# Editing a minibinder against a Mesorhizobium DUF982 protein

The target was a DUF982 domain-containing protein from Mesorhizobium.

Target sequence: MVSLKTAKSGIAFPGDLALLKQVFDRVCVEEGIPVGSEQGERLSVIAMELFSDGEFDEAVLYERLRLYARLQESACPPTISKS

Starting minibinder: SRREILEEIKRYVEEVIEALRRGESDEVISEILRKIKRLVKAVPELILHQNMVVVALRKGFSPERIINFAEHFKLQVEKRL

Here is the predicted structure of the unmutated complex.
Amino acid sequence: MVSLKTAKSGIAFPGDLALLKQVFDRVCVEEGIPVGSEQGERLSVIAMELFSDGEFDEAVLYERLRLYARLQESACPPTISKS
Amino acid sequence: SRREILEEIKRYVEEVIEALRRGESDEVISEILRKIKRLVKAVPELILHQNMVVVALRKGFSPERIINFAEHFKLQVEKRL
């Protein structure tokens, strides 16, 4: 009960990294973000940032990455050309 | 070719691991990671694995933990060879 959930969760295990990859790939596919694109790269950094901050729950990771991807699409690519 | 790119990525990842074991500076590790980043653009399915190492270094993880991420990255490269 105690360990704050941090049993060994402060250290990434292969299973945890596979989960992170699966969630990242799923969001990229669902949001139409090519993994090799700048948006895909930024999303991968965000995914690892959440993971490093201790977020290991698949559903939470998925929802946060999905939200970020959608906010980024509506705000971030504001048309560099502008015209 | 894709195989040649994967072999080169593997080599640089091994260099990252050795540099971490020797206690090289973050600047030395970052230089090698930049070379990897350029190569990974041709193998985008590896970008998250590369960023696992990059973010861990930036967040100040211990060398042992960063080596763990780098070993995992190497395994993913080897799986695709």

Every structure and effect described here was predicted by computer, and none was measured.

## 1. Asn51→Arg and Met52→Trp

With Asn51→Arg and Met52→Trp, the first mutant underperformed the starting design in silico. In binder helix 3, Asn51 had hydrogen-bonded to target Ser44, while Met52 lay against target Leu17 and Met48. The mutant could not be placed reliably, perhaps because one or both larger side chains crowded the interface. The starting sequence remained the working design.

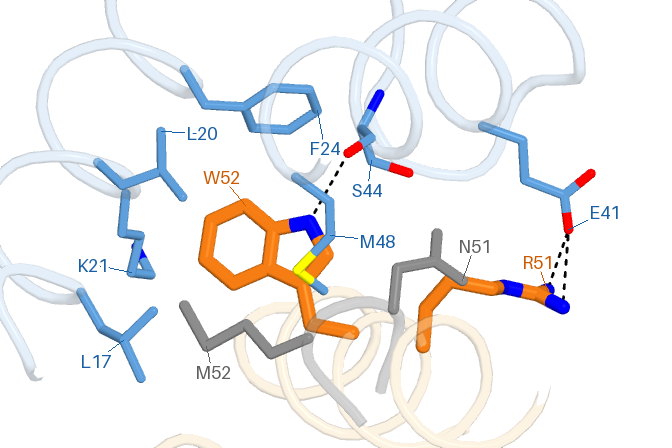
Asn51→Arg and Met52→Trp near target Leu17, Ser44 and Met48, with old side chains gray, new ones orange and target residues blue. Throughout, dashed lines are the polar contacts of just the one model drawn; the text counts only contacts that most of the models share.

## 2. Lys41→Arg and Ile47→His

Pairing Lys41→Arg with Ile47→His also underperformed in silico. Lys41, in binder helix 2, had only grazed target Glu41, whereas Ile47 in helix 3 rested against target Phe24, Glu41 and Ser44. A polar ring may have fitted poorly in place of the branched isoleucine, but the mutant's position was too uncertain to show this.

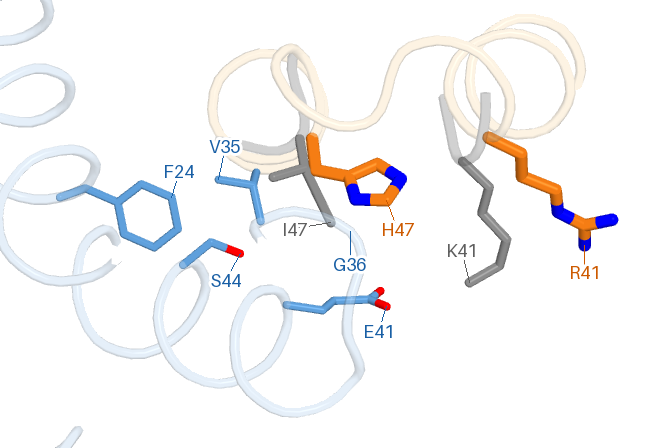
Lys41→Arg and Ile47→His with target Phe24, Glu41 and Ser44.

## 3. Glu45→Tyr and Leu48→Tyr

The mutant carrying Glu45→Tyr and Leu48→Tyr underperformed the working design and had no dependable binding geometry. Binder Glu45 had hardly reached target Lys21, but Leu48 nestled among target Leu20, Lys21, Phe24 and Ser44. So enclosed a site plausibly lacked room for tyrosine.

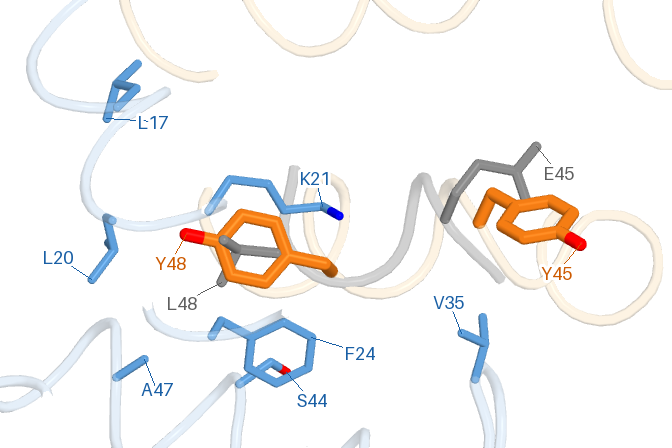
Glu45→Tyr and Leu48→Tyr with target Leu20, Lys21, Phe24 and Ser44.

## 4. Asn68→Gly and His72→Tyr

Asn68→Gly and His72→Tyr together outperformed the working design by a wide margin in silico. Both lay in binder helix 4, where position 68 made no lasting target contact before or after. Tyr72 kept the histidine's contact with target Leu17 and added a hydrogen bond to the backbone of target Ala18. Elsewhere, binder Lys59 gained a hydrogen bond to target Ser52, and binder Arg65 settled against target Gly10.

Tyrosine's longer reach and hydroxyl offered a likely explanation, although a contribution from the glycine could not be excluded. Both edits were carried forward.

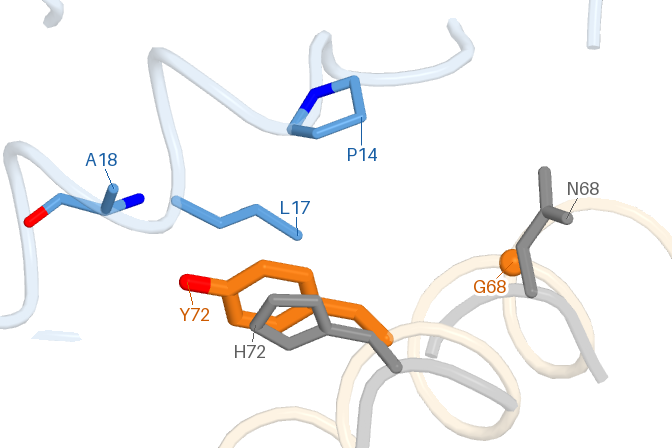
Asn68→Gly and His72→Tyr with target Pro14, Leu17 and Ala18.

## 5. Leu48→Val and Arg65→Trp

A mutant combining Leu48→Val and Arg65→Trp underperformed badly, and its placement was unresolved. Valine may have been too short for the site lined by target Leu20 and Phe24; with the earlier tyrosine, this suggested a narrow size preference. However, binder Arg65 had hydrogen-bonded to the backbone of target Gly10, so its replacement could also have mattered.

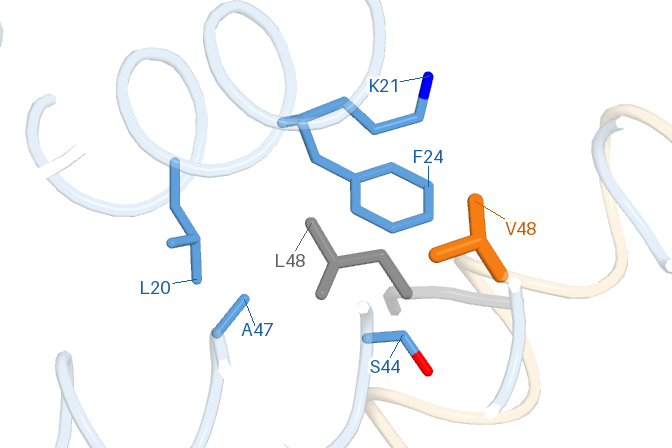
Leu48→Val with target Leu20, Lys21, Phe24 and Ser44.

## 6. Lys37→Asn and His49→Gln

Lys37→Asn with His49→Gln underperformed in silico. Binder Lys37, in helix 2, had formed a salt bridge with target Glu41, which the short, neutral asparagine scarcely touched. Gln49 still leaned on target Lys21, as histidine had. Hydrogen bonds from the binder's Glu45 backbone to target Lys21 and from its Lys59 to target Ser52 also disappeared. The lost charge pair was a plausible cause, though not an isolated one.

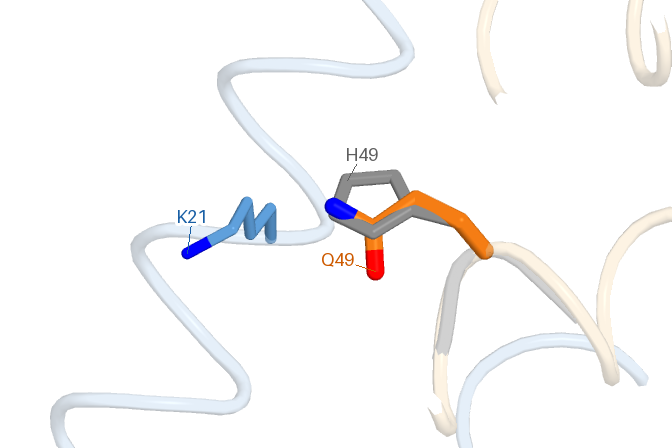
His49→Gln beside target Lys21.

## 7. Asn51→Phe and Tyr72→Trp

After Asn51→Phe and Tyr72→Trp, the mutant underperformed heavily, with no trustworthy model of the complex. Phenylalanine could not reproduce the hydrogen bond from binder Asn51 to target Ser44, and it brought bulk beside target Val45. Tryptophan lacked the hydroxyl that probably linked binder Tyr72 to target Ala18. Either loss could have been responsible.

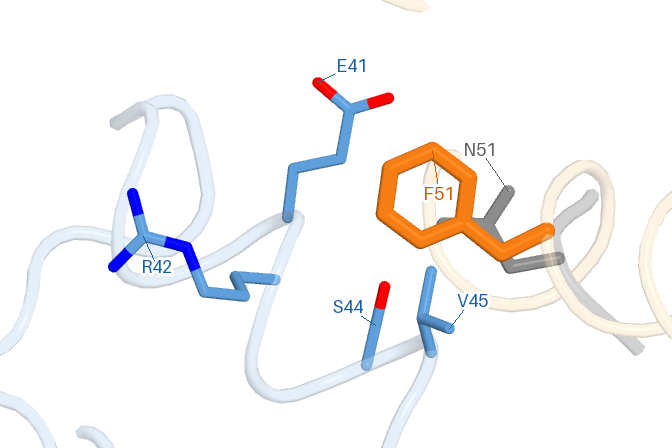
Asn51→Phe, laid onto the earlier design's pose, with target Glu41, Ser44 and Val45.

## 8. Val55→Leu and Phe61→Leu

The edits Val55→Leu and Phe61→Leu produced a mutant that greatly underperformed the working design. Binder Val55, in helix 3, had fitted against target Val45, Met48 and Glu49, and Phe61 in the following loop had covered target Ser52. No reliable arrangement emerged. Both edits preserved hydrophobic character, so shape may have mattered at one or both sites.

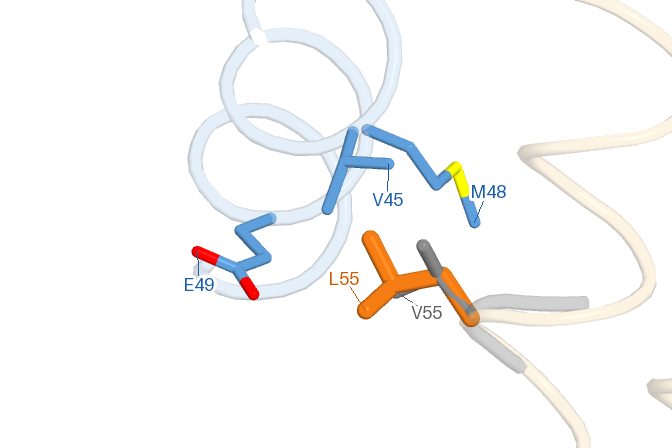
Val55→Leu, laid onto the earlier design's pose, with target Val45, Met48 and Glu49.

## 9. Leu48→Val and His49→Glu

Combined, Leu48→Val and His49→Glu underperformed by a large margin in silico and left the docking uncertain. Binder His49 had rested on target Lys21, and a glutamate there might have paired with the lysine's charge, but no benefit was evident. A second poor result with valine strengthened the suspicion that position 48 needed leucine's reach.

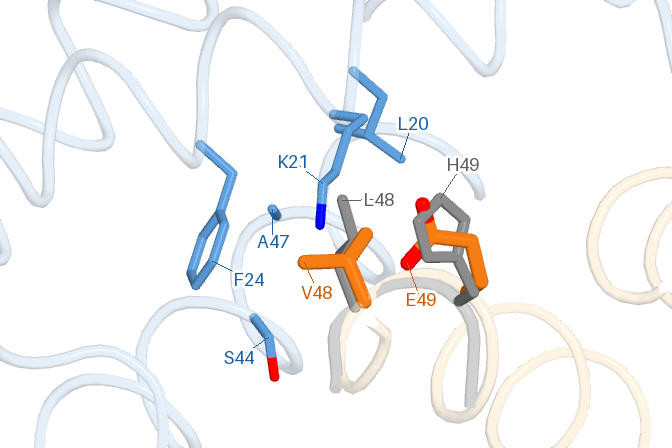
Leu48→Val and His49→Glu with target Leu20, Lys21 and Phe24.

## 10. Asn51→Gln and Phe69→Ile

The mutant bearing Asn51→Gln and Phe69→Ile sharply underperformed. Gln51 still touched target Ser44 but lost the hydrogen bond and the contact with target Val45. In binder helix 4, Phe69 had spanned target Leu17, Met48 and Phe51, whereas isoleucine reached only Leu17.

Binder Tyr72 gained packing against target Ala18, but binder Ile47 came away from target Phe24 and Glu41, and the bond from binder Lys59 to target Ser52 broke. Too much length at 51 and too little surface at 69 may both have loosened the fit.

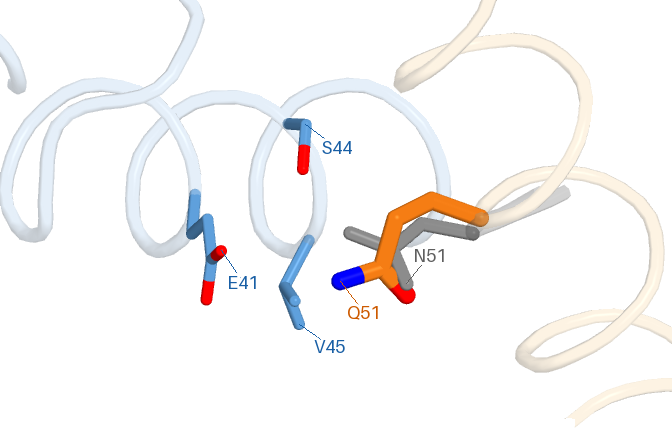
Asn51→Gln with target Glu41, Ser44 and Val45.

## 11. Arg65→Ile and Tyr72→Phe

Introducing Arg65→Ile and Tyr72→Phe gave a mutant that underperformed markedly in silico and could not be positioned with confidence. Each edit removed a group able to hydrogen-bond to the target backbone: binder Arg65 had engaged Gly10, and binder Tyr72 had engaged Ala18. Phenylalanine differs from tyrosine only by the hydroxyl, but the accompanying edit prevented a clean test of that group.

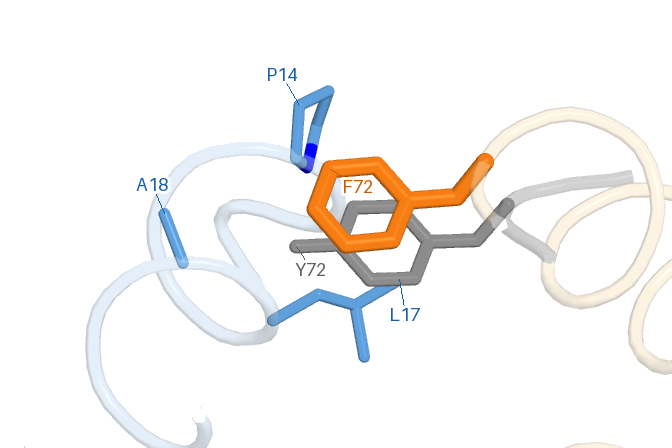
Tyr72→Phe with target Pro14, Leu17 and Ala18.

## 12. Pro44→Val and Ala56→Leu

With Pro44→Val and Ala56→Leu, the mutant underperformed severely and yielded no dependable complex. Binder Pro44 had sat against target Val35, a loop residue, and Ala56 had just brushed target Met48. These light contacts did not explain so large a drop. Proline may have shaped the start of helix 3, or leucine may have lacked room.

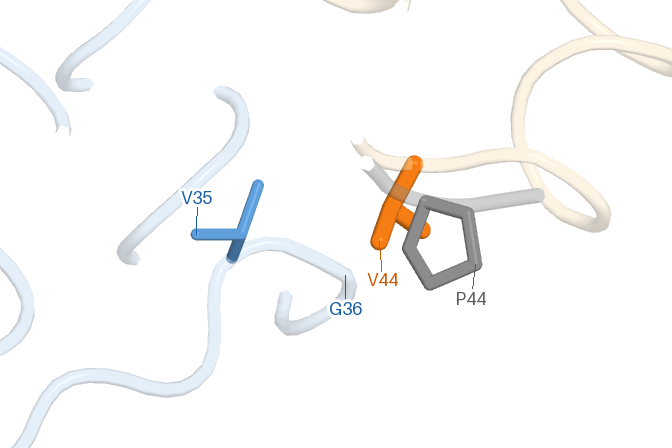
Pro44→Val with target Val35 and Gly36.

## 13. His49→Tyr and Asn51→Ser

His49→Tyr plus Asn51→Ser outperformed the working design in silico. Tyr49 continued to lie against target Lys21, whose aliphatic stem can suit an aromatic ring. Ser51 preserved the hydrogen bond to target Ser44 and packed against both Ser44 and Val45. Since arginine, phenylalanine and glutamine had all appeared in weaker mutants, position 51 seemed to favor a small polar residue, although Tyr49 may have supplied the gain.

Both edits were retained, even though binder Arg80 again came near the like charge of target Lys21.

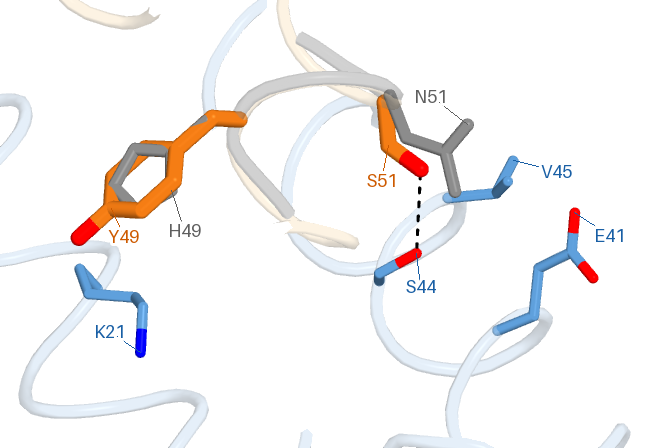
His49→Tyr and Asn51→Ser with target Lys21, Ser44 and Val45.

## 14. Glu64→Lys and Tyr72→Ile

The mutant with Glu64→Lys and Tyr72→Ile underperformed the new working design by far. Binder Glu64 had only skimmed target Ile11, and lysine made no stable contact. Ile72 lost all of tyrosine's interactions, with target Pro14, Leu17 and the Ala18 backbone.

The binder shifted: its Tyr49 moved from target Lys21 to Leu17, its Phe61 left target Ser52, and its Pro44 left target Gly36, while its Lys37 gained packing against target Glu41. This suggested that Tyr72 helped hold the whole binder in register.

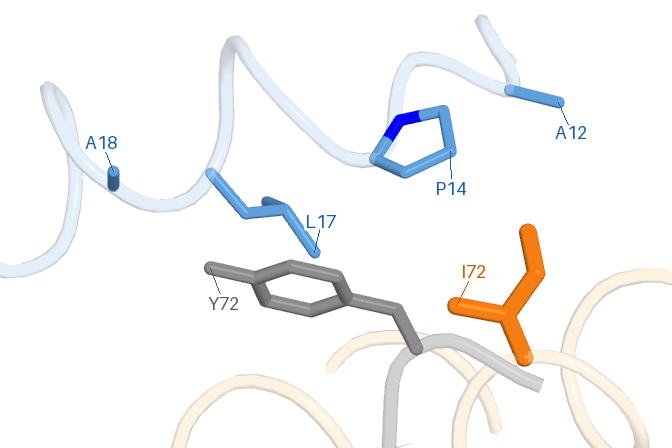
Glu64→Lys and Tyr72→Ile with target Pro14, Leu17 and Ala18.

## 15. Tyr49→Trp and Arg65→His

Tyr49→Trp with Arg65→His roughly matched the working design in silico. The larger Trp49 touched target Leu17 as well as Lys21. Binder position 65 exchanged a faint contact with target Gly10 for one with Leu4, suggesting that arginine was dispensable in this background. Binder Leu48 gained target Met48, but binder Phe69 lost target Leu17 and Met48, and binder Pro44 lost target Gly36. Gains and losses may have canceled, and neither edit was kept.

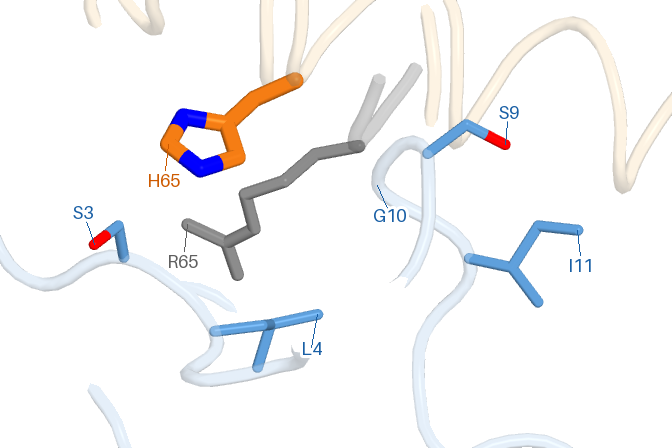
Arg65→His with target Leu4, Gly10 and Ile11.

## 16. Ile47→Thr and Phe69→Tyr

A mutant with Ile47→Thr and Phe69→Tyr outperformed the working design in silico. Thr47, branched like isoleucine but smaller, gave up target Phe24 and Ser44, kept Glu41 and gained Val35. Tyr69 retained target Leu17 and Met48 while exchanging Ala12 and Phe51 for Phe13.

Binder Lys41 now formed a salt bridge with target Glu41, and binder Pro44 lost its contact with target Gly36. The added charge pair and the reseated ring could each have helped. Both edits were carried forward.

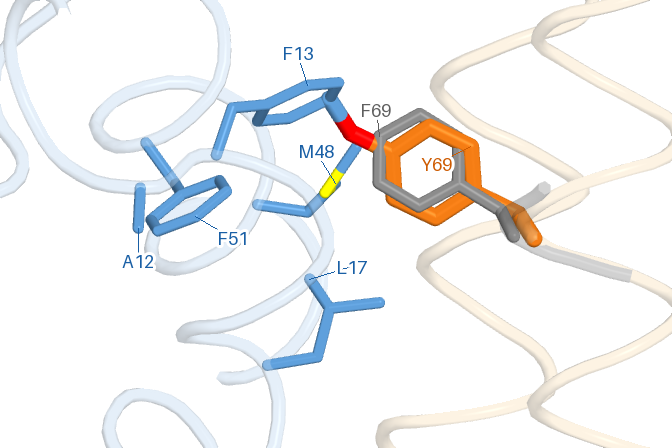
Phe69→Tyr with target Phe13, Leu17, Met48 and Phe51.

## What the predictions favor

Mutant 16 was the best design overall, far outperforming the start in silico with a confidently predicted interface. It carried Ile47→Thr, His49→Tyr, Asn51→Ser, Asn68→Gly, Phe69→Tyr and His72→Tyr.

Final sequence: SRREILEEIKRYVEEVIEALRRGESDEVISEILRKIKRLVKAVPELTLYQSMVVVALRKGFSPERIIGYAEYFKLQVEKRL

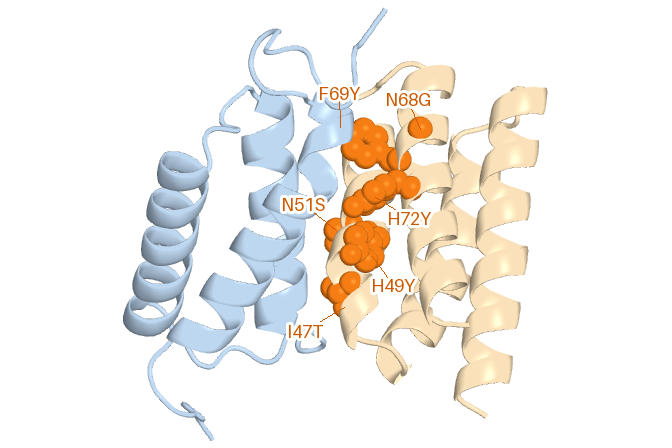
The final complex, with the target pale blue, the binder pale orange and side chains that differ from the start as orange spheres.

Because edits came in pairs, preferences at single positions remained inferences. The predictions favored a closely fitted hydrophobic center on binder helix 3: Leu48 against target Leu20 and Phe24, Met52 against target Leu17 and Met48, and Val55 against target Val45 and Met48. Around it, they favored a compact branched residue at binder position 47, an aromatic ring at 49 over target Lys21, and a small hydrogen-bonding residue at 51 facing target Ser44.

On helix 4, the models preferred an aromatic residue at 69 against target Leu17 and Met48, and specifically tyrosine at 72, within reach of the target's Ala18 backbone. At the edges, binder Lys37 and Lys41 paired with target Glu41, binder Lys59 paired with target Asp53, and binder Phe61 covered target Ser52.

The changes to avoid, according to the predictions, were resizing Leu48, putting a larger residue at 51, losing the ring at 69, replacing Tyr72 and, more tentatively, removing the charge at 37 or enlarging Met52 or Val55.